Scientist: The target is YhfA, a bacterial protein, and the site is a mostly helical patch rich in lysine and arginine. Our binder is a 94-residue minibinder.

Target sequence: MAEPKKVIARFVEGMEFHTTTGSGHCVVTDAGEKAGGKNRGPSPMELLLVGMAGCTGVDVVDILRKKRVEFKGLEVRVEAKRAETYPMVYTDIDIVYSVRGKDVSEHAVKQAIHLSEAKYCSASIMLGKTAKINTQYEIIAE

Starting binder: SRELREVIQNLENDVEDLEELVEYLRKNGYPEQYRRAVRILRKLRRLLRRARRGRIDEKEEFKAEVEYFGLLFELERNHPEVDRFMEAVIKARQ

Structure prediction before any mutation:
């Protein structure tokens, strides 16, 4: 039986929070100075994008390995737009995957990304309920 | 074409790995997962035969891959010993 995932966010000052995860790690959030924070950590909304990039990145790595695709690097770049009205949810999310390696199969990369986005990346599926996700990829030969 | 060669290579790799998994599941007492694996293998073999004749069906290929990776991820989550077996199979063929 899977245990629930837990986090505990503790107010520090201003707009700064320190959060401890159930896995024993600490994450700091804040707001930028123009928004009244001190920019001492990513914004809470940025962490959603961090979670998305990490989630799909792990999927793609795992799938490529299972497909016997060797690669030297993977980068996942995410840009997102927010609604103009409250609650200002993400409306458009652009994702670019860059797979670096020698003789990397384009077909395998396309499948890995598609499998992650359509079926297996929890974060992408959750965010995809409220945002349009636009996906691109590139293969960098080395 | 290059696309066709990559499709064929992908399906060949998946079939080879899934054949090893099917035998492991049969021998080590995973009857539900074994039956799923056999059904998926049949689909991938059919797709491979068609691809070798120049016929690519992207929708059916994706459906079969969803089933295949769905099984692999379930095994990875719930049966780490099977996941380690598959890692070893994949590593030995690289």
């Amino acid at each position: 039986m899977a245990e629930p995932k837990k986090v505990i966010a503790r107010f520090v000052e201003g707009m700064e929070f320190h959060t401890t995860t159930g896995s024993g790690h600490c994450v700091v959030t804040d707001a930028g100075e123009k928004a009244g924070g001190k920019n001492r950590g990513p914004s809470p909304m940025e962490l959603l994008l961090v979670g998305m990039a990490g989630c799909t990145g792990v999927d793609v790595v795992d799938i490529l390995r299972k497909k016997r695709v060797e690669f030297k690097g993977l980068e996942v770049r995410v840009e997102a737009k927010r609604a103009e009205t409250y609650p200002m949810v993400y409306t458009d999310i652009d994702i670019v995957y860059s797979v670096r390696g020698k003789d990397v199969s384009e077909h395998a990369v396309k499948q890995a990304i598609h499998l992650s986005e359509a079926k297996y990346c929890s974060a992408s599926i959750m965010l995809g309920k409220t945002a349009k996700i636009n996906t691109q990829y590139e293969i960098i030969a080395e | 074409s290059r696309e066709l060669r990559e499709v064929i290579q992908n399906l060949e790799n998946d079939v080879e790995d899934l054949e090893e998994l099917v035998e492991y599941l049969r021998k080590n007492g995973y009857p539900e997962q074994y039956r799923r694996a056999v059904r998926i293998l049949r689909k991938l073999r059919r797709l491979l035969r068609r691809a070798r004749r120049g016929r690519i069906d992207e929708k059916e290929e994706f459906k079969a891959e969803v089933e295949y990776f769905g099984l692999l991820f379930e095994l990875e989550r719930n049966h780490p010993e099977v996941d380690r077996f598959m890692e070893a199979v994949i590593k030995a063929r690289q």

Colleague: Binder helix 1 runs past the target's K67, R68 and H107, helix 3 covers its I63, L115 and Y120, and helix 4 reaches its K66 and R68. These structures and binding effects, however reasonable, are all computed rather than measured.

Scientist: What happens with F73T/E76R, both in binder helix 3?

Colleague: The pair is disfavored by the calculation. Threonine loses the ring's packing against target I63 and only grazes Y120. Arginine forms a salt bridge with target D62 but faces the positive K66, exchanging one charge conflict for another.

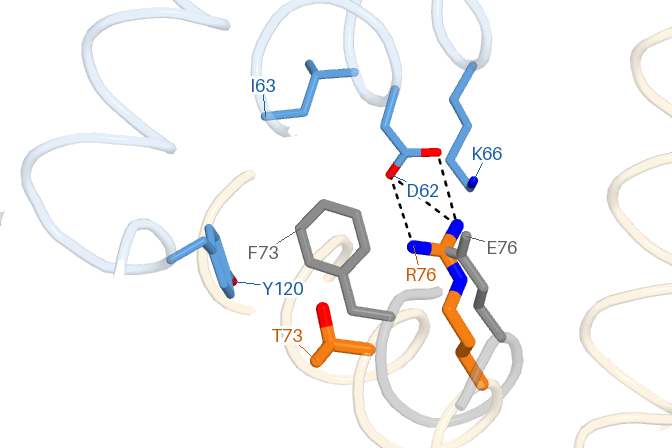
E76R and F73T beside target D62, I63, K66 and Y120, with old side chains gray, new ones orange and target residues blue. Only one of the repeated predictions is pictured each time, with dashes for its possible hydrogen bonds; the description keeps to bonds found in a majority of the models.

Scientist: And F69L/I90V, in helices 3 and 4?

Colleague: The modelled interaction gets weaker. Leucine keeps target I63, K66 and L115 but loses K67, while valine shifts from target K66 to R68. Binder F73 also loses target I63, so the smaller side chains may loosen the packing.

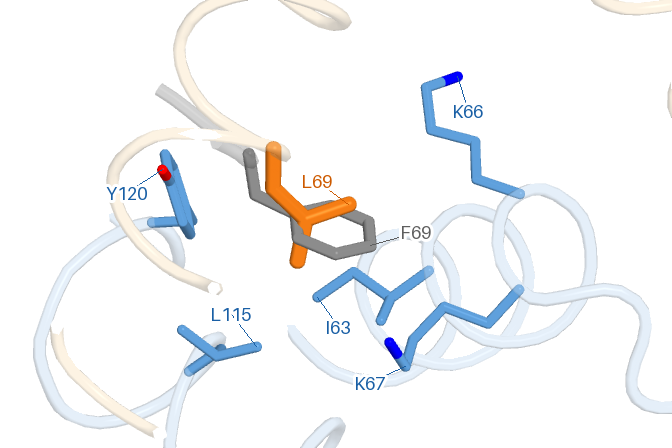
F69L with target I63, K66, K67, L115 and Y120.

Scientist: How about N10D/R93K, in helices 1 and 4?

Colleague: This candidate outperforms the start in silico and becomes the current lead. Aspartate replaces hydrogen bonds to target K67 and Q111 with a salt bridge to K67, while lysine lies against target R68 as arginine did. The added charge pairing is a plausible reason, though neither swap is tested alone.

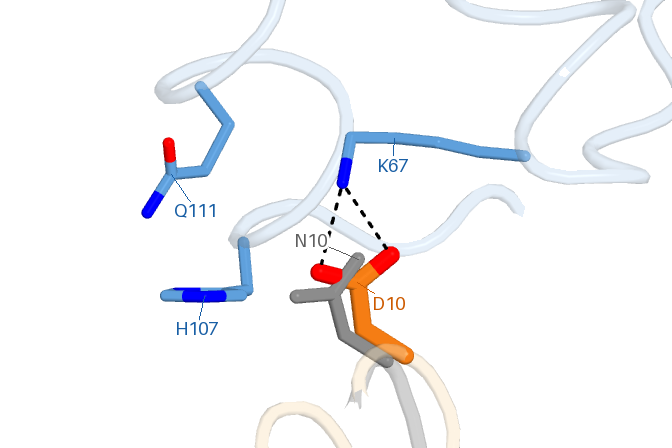
N10D with target K67, H107 and Q111.

Scientist: What does D10Y/F62Y do, in helices 1 and 3?

Colleague: It is predicted to destabilize the complex greatly. Binder Y10 gives up the salt bridge to target K67, and binder E6 loses its hydrogen bonds to the backbone of target E106 and H107, perhaps because the bulky ring displaces helix 1. Binder Y62 still rests on target H114 and L115.

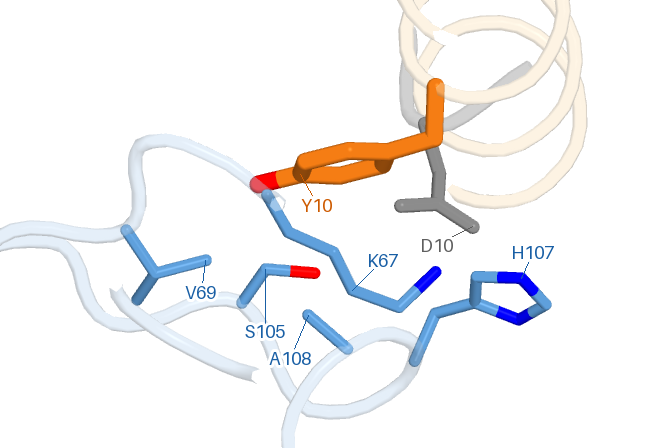
D10Y with target K67, V69, S105, H107 and A108.

Scientist: And E61I/L72K, along helix 3?

Colleague: That underperforms the current lead in silico. Isoleucine cannot make glutamate's hydrogen bonds to target H107 and Q111. Lysine hardly reaches target K66, where leucine packed, possibly because the two positive charges avoid each other.

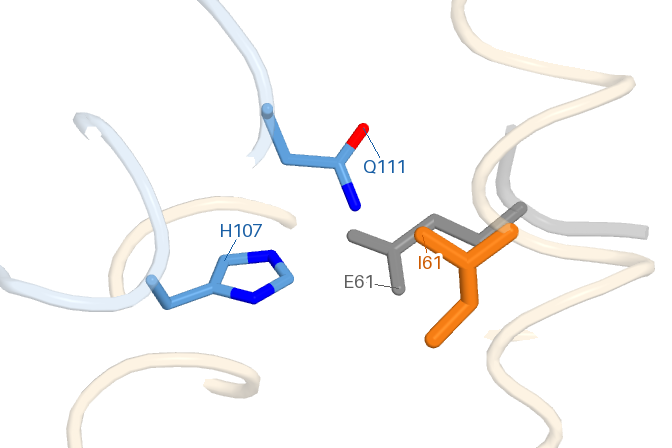
E61I with target H107 and Q111.

Scientist: What about two methionines in that helix, F69M/E76M?

Colleague: The calculation disfavors them. Binder M69 gains target Y120 but loses L115, and M76 drops the salt bridge to target K66. Removing the negative charge beside target D62 apparently does not compensate.

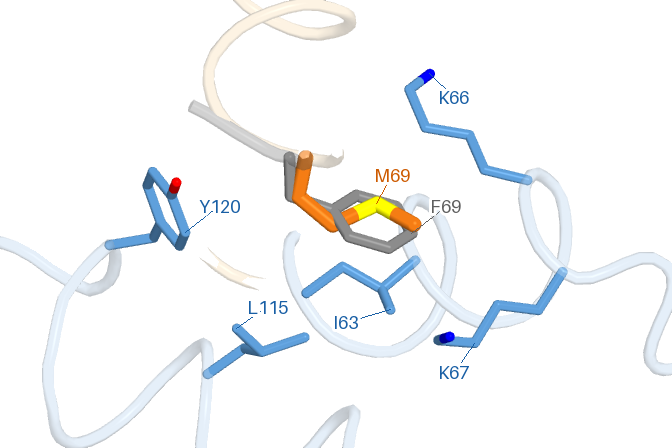
F69M with target I63, K66, K67, L115 and Y120.

Scientist: And two serines in helix 1, E6S/N13S?

Colleague: The modelled interaction gets much weaker. Binder S6 hydrogen-bonds to target S105 instead of the backbone of E106 and H107, and binder S13 keeps a hydrogen bond to target R68 but no longer packs there. Binder D10 also loses its bridge to target K67. Serine may be too short to hold this helix in place.

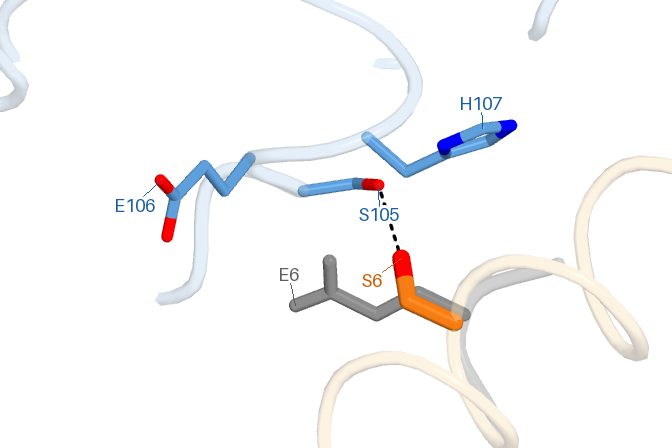
E6S with target S105, E106 and H107.

Scientist: How does E76D/I90E fare, in helices 3 and 4?

Colleague: It is predicted to destabilize the complex. Aspartate keeps both the salt bridge to target K66 and the like-charge contact with D62, and binder E90 leans on target K66 as isoleucine did. The contacts do not explain the decline.

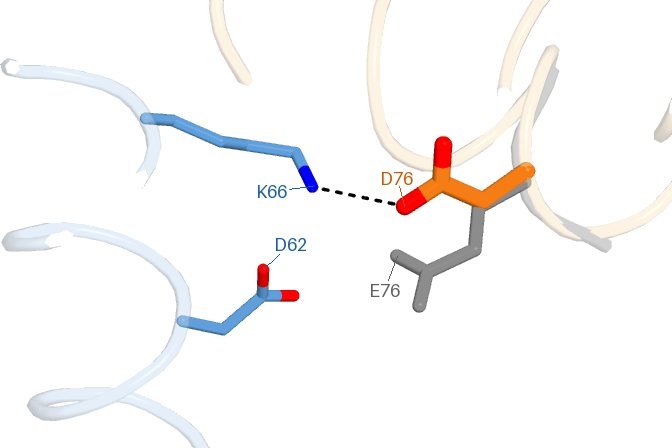
E76D with target D62 and K66.

Scientist: What about D14E/I90W, in helices 1 and 4?

Colleague: The modelled interaction gets stronger, making this the current lead. The longer acid retains the salt bridge to target K67, while tryptophan packs against target K66 and adds a hydrogen bond to its backbone. Binder N13 gains a backbone hydrogen bond with target R68, and binder F69 reaches target Y120, suggesting a closer fit from the two swaps together.

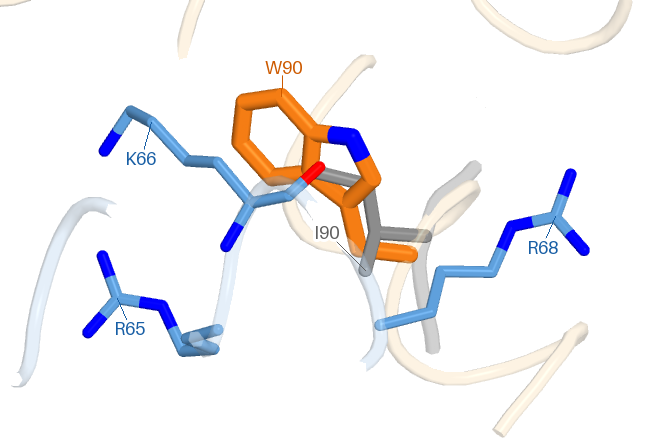
I90W with target R65, K66 and R68.

Scientist: And D17N/V66I, in helices 1 and 3?

Colleague: This candidate is disfavored by the calculation. Neutral asparagine forfeits the salt bridge to target R68, and the new hydrogen bonds from binder N13 and W90 disappear. Isoleucine repeats valine's contacts with target K119 and Y120, so the lost charge seems the likelier cause.

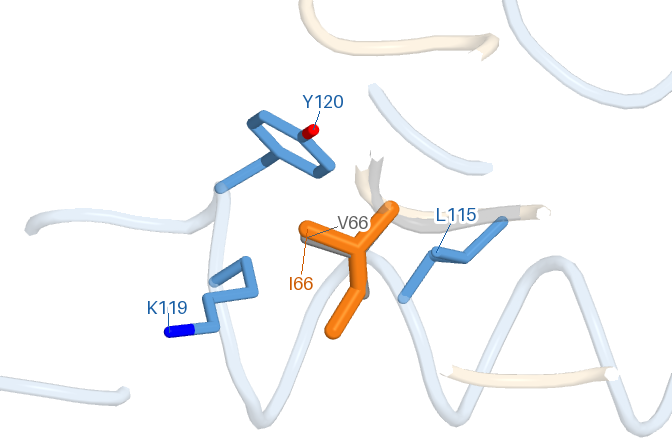
V66I with target L115, K119 and Y120.

Scientist: What comes of G70D/W90R, in helices 3 and 4?

Colleague: It is predicted to stabilize the complex and becomes the current lead. Glycine offered only a backbone hydrogen bond to target Y120; aspartate adds a side-chain bond to it and a salt bridge to target K119. Arginine preserves the bond to the backbone of target K66 and also lies against R68. These gains seem to outweigh the nearby like charge and some lost packing on target K119 and I63.

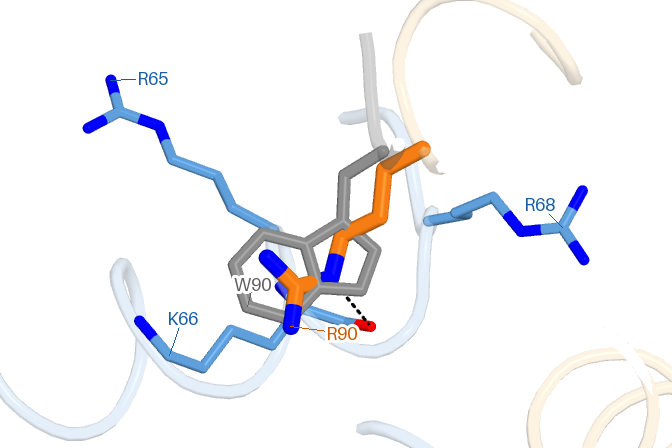
W90R with target R65, K66 and R68.

Scientist: How about E6M/E65F, in helices 1 and 3?

Colleague: It underperforms in silico. Methionine still touches target S105 but loses the bonds to the backbone of E106 and H107. Phenylalanine packs against target Q111 and L115 at the cost of a salt bridge to K67. Nonpolar contact appears a poor substitute for these polar links.

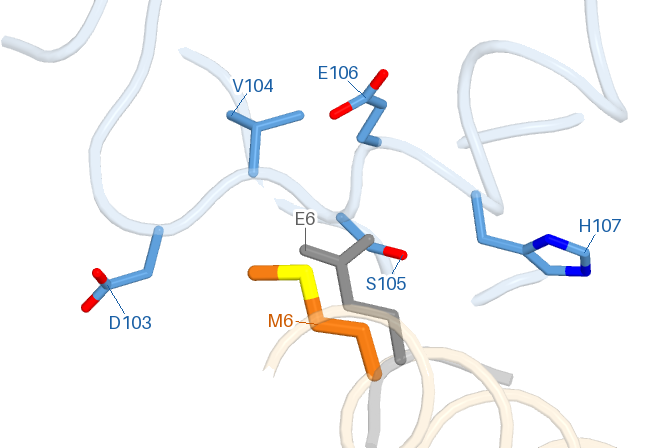
E6M with target D103, V104, S105, E106 and H107.

Scientist: And D10T/Q94K, in helix 1 and at the binder's tail?

Colleague: The modelled interaction is essentially unchanged, so the current lead stays. By now binder D10 only packs against target H107, without its earlier salt bridge, and threonine does the same. Either tail residue merely brushes the target.

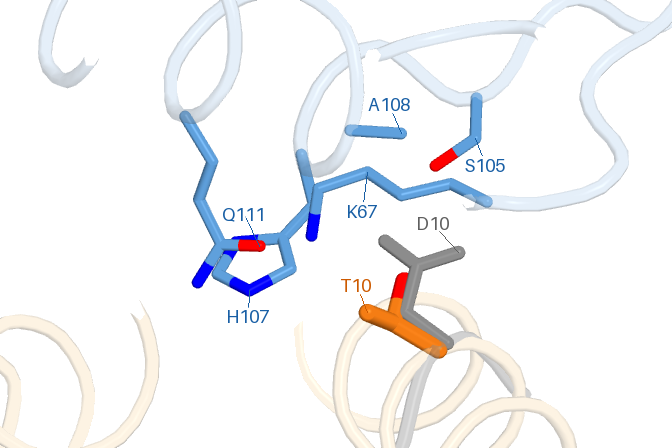
D10T with target K67, S105, H107, A108 and Q111.

Scientist: What does V7N/F69I do, in helices 1 and 3?

Colleague: The calculation disfavors it. Asparagine adds a hydrogen bond to target H107, but isoleucine loses the ring's contacts with target K67 and L115. That reduced coverage may outweigh the gains, which include a salt bridge from binder E3 to target K110.

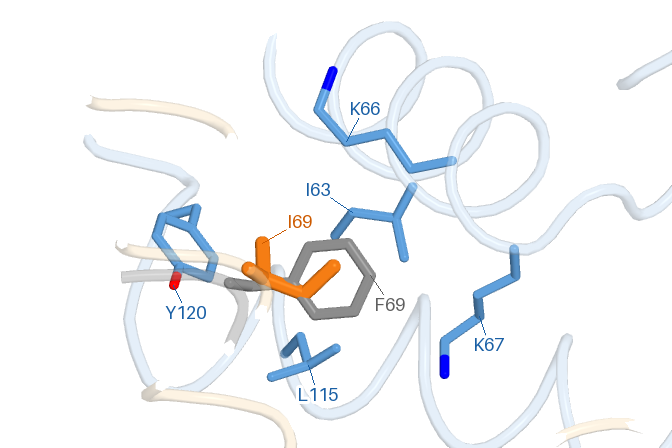
F69I with target I63, K66, K67, L115 and Y120.

Scientist: And F73W/R90T, in helices 3 and 4?

Colleague: The modelled interaction weakens. Tryptophan leaves target K66, keeps Y120, reaches I63 and hydrogen-bonds to D62. The short threonine loses arginine's packing and its bond to the backbone of target K66, which could mask any benefit from the larger ring.

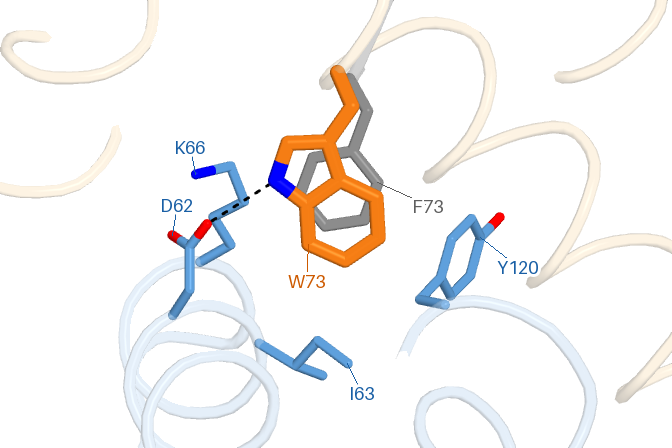
F73W with target D62, I63, K66 and Y120.

Scientist: What about F69W/F73E, a turn apart in helix 3?

Colleague: This candidate underperforms by a wide margin in silico. Tryptophan meets the same target residues as before, but glutamate abandons the packing on target K66 and Y120. Binder V66 loses its backbone bond to target Y120, and binder L72 leaves target K66. Crowding by one side chain and lost nonpolar surface at the other could both contribute.

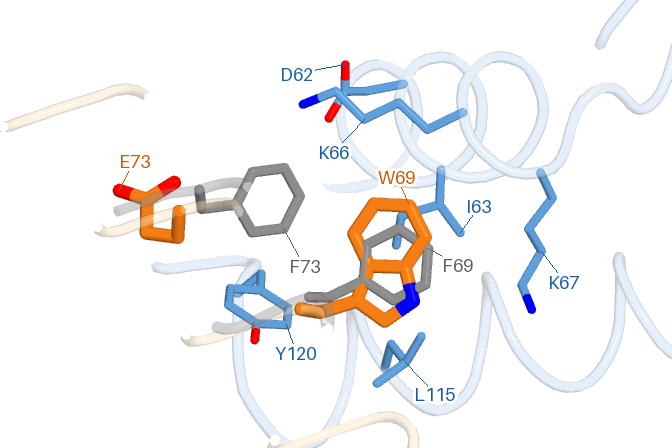
F69W and F73E with target D62, I63, K66, K67, L115 and Y120.

Scientist: How does D17E/F69M fare, in helices 1 and 3?

Colleague: It is predicted to destabilize the complex. Glutamate maintains the salt bridge to target R68, though binder N13 loses its backbone bond there. Methionine again misses target L115, hinting that phenylalanine fits this patch better.

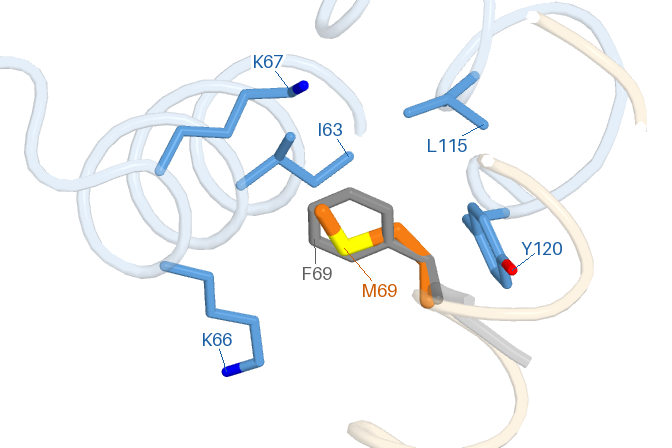
F69M with target I63, K66, K67, L115 and Y120.

Scientist: And V7Q/V66L, in the same two helices?

Colleague: It roughly ties in silico and is not carried forward. Glutamine rests on target H107 as valine did, while leucine adds packing against target L115, K119 and Y120. The contacts leave unclear why that brings no gain.

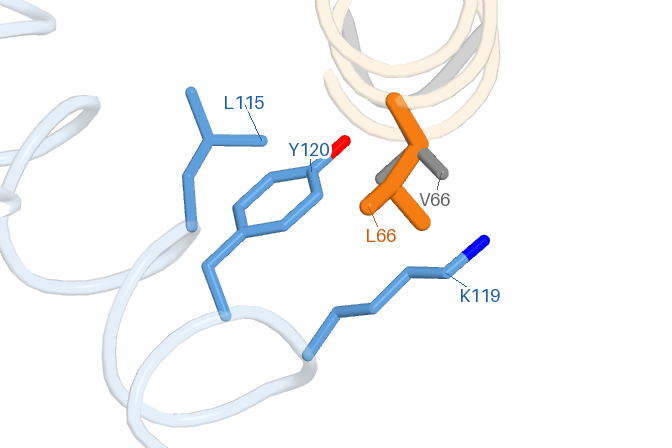
V66L with target L115, K119 and Y120.

Scientist: What about L4E/K91R, in helices 1 and 4?

Colleague: The calculation shows no real preference, and the current lead stands. Neither position has a lasting target contact before or after, and a new salt bridge from binder E3 to target K110 brings no evident benefit.

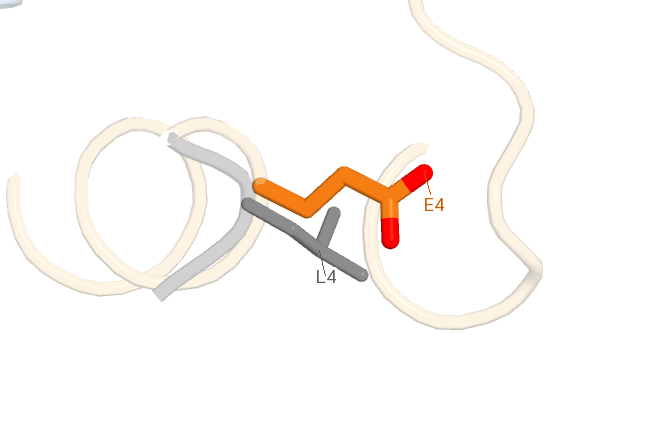
L4E, with no target residue close enough to be drawn.

Scientist: Which design comes out best overall?

Colleague: The one carrying N10D/D14E/G70D/I90R/R93K. It far outperforms the start in silico, and its interface is predicted with confidence.

Final binder: SRELREVIQDLENEVEDLEELVEYLRKNGYPEQYRRAVRILRKLRRLLRRARRGRIDEKEEFKAEVEYFDLLFELERNHPEVDRFMEAVRKAKQ

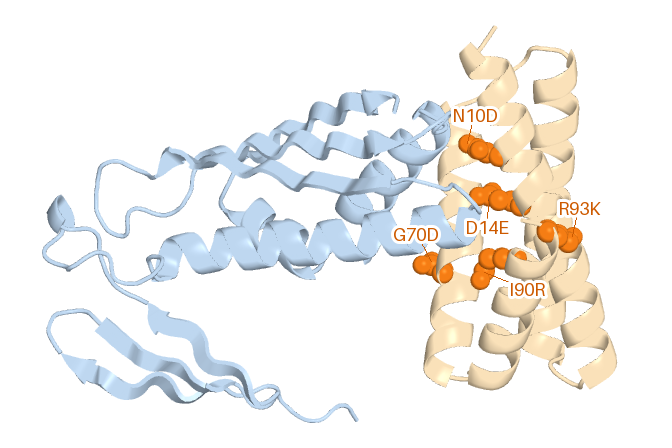
The whole final complex, with the target pale blue, the binder pale orange and side chains that differ from the start as orange spheres.

Scientist: So what does this target want from a binder?

Colleague: The predictions favor acids facing its positive residues: binder E14 and E65 at target K67, binder E16 and D17 at target R68, binder E76 at target K66, and binder D70 at target K119. They also favor keeping binder E6 and E61, which hydrogen-bond around target H107.

Amid those polar links, binder F69 and F73 cover the patch around target K66 and Y120, with F69 extending to target I63 and L115. Binder position 90 seems to suit a long side chain, such as arginine or tryptophan, that can donate a hydrogen bond to the backbone of target K66.

Because the swaps come in pairs, each preference is an inference. Still, the predictions argue against replacing either of those phenylalanines, neutralizing those acids, shortening binder position 90 or placing a bulky ring at binder position 10.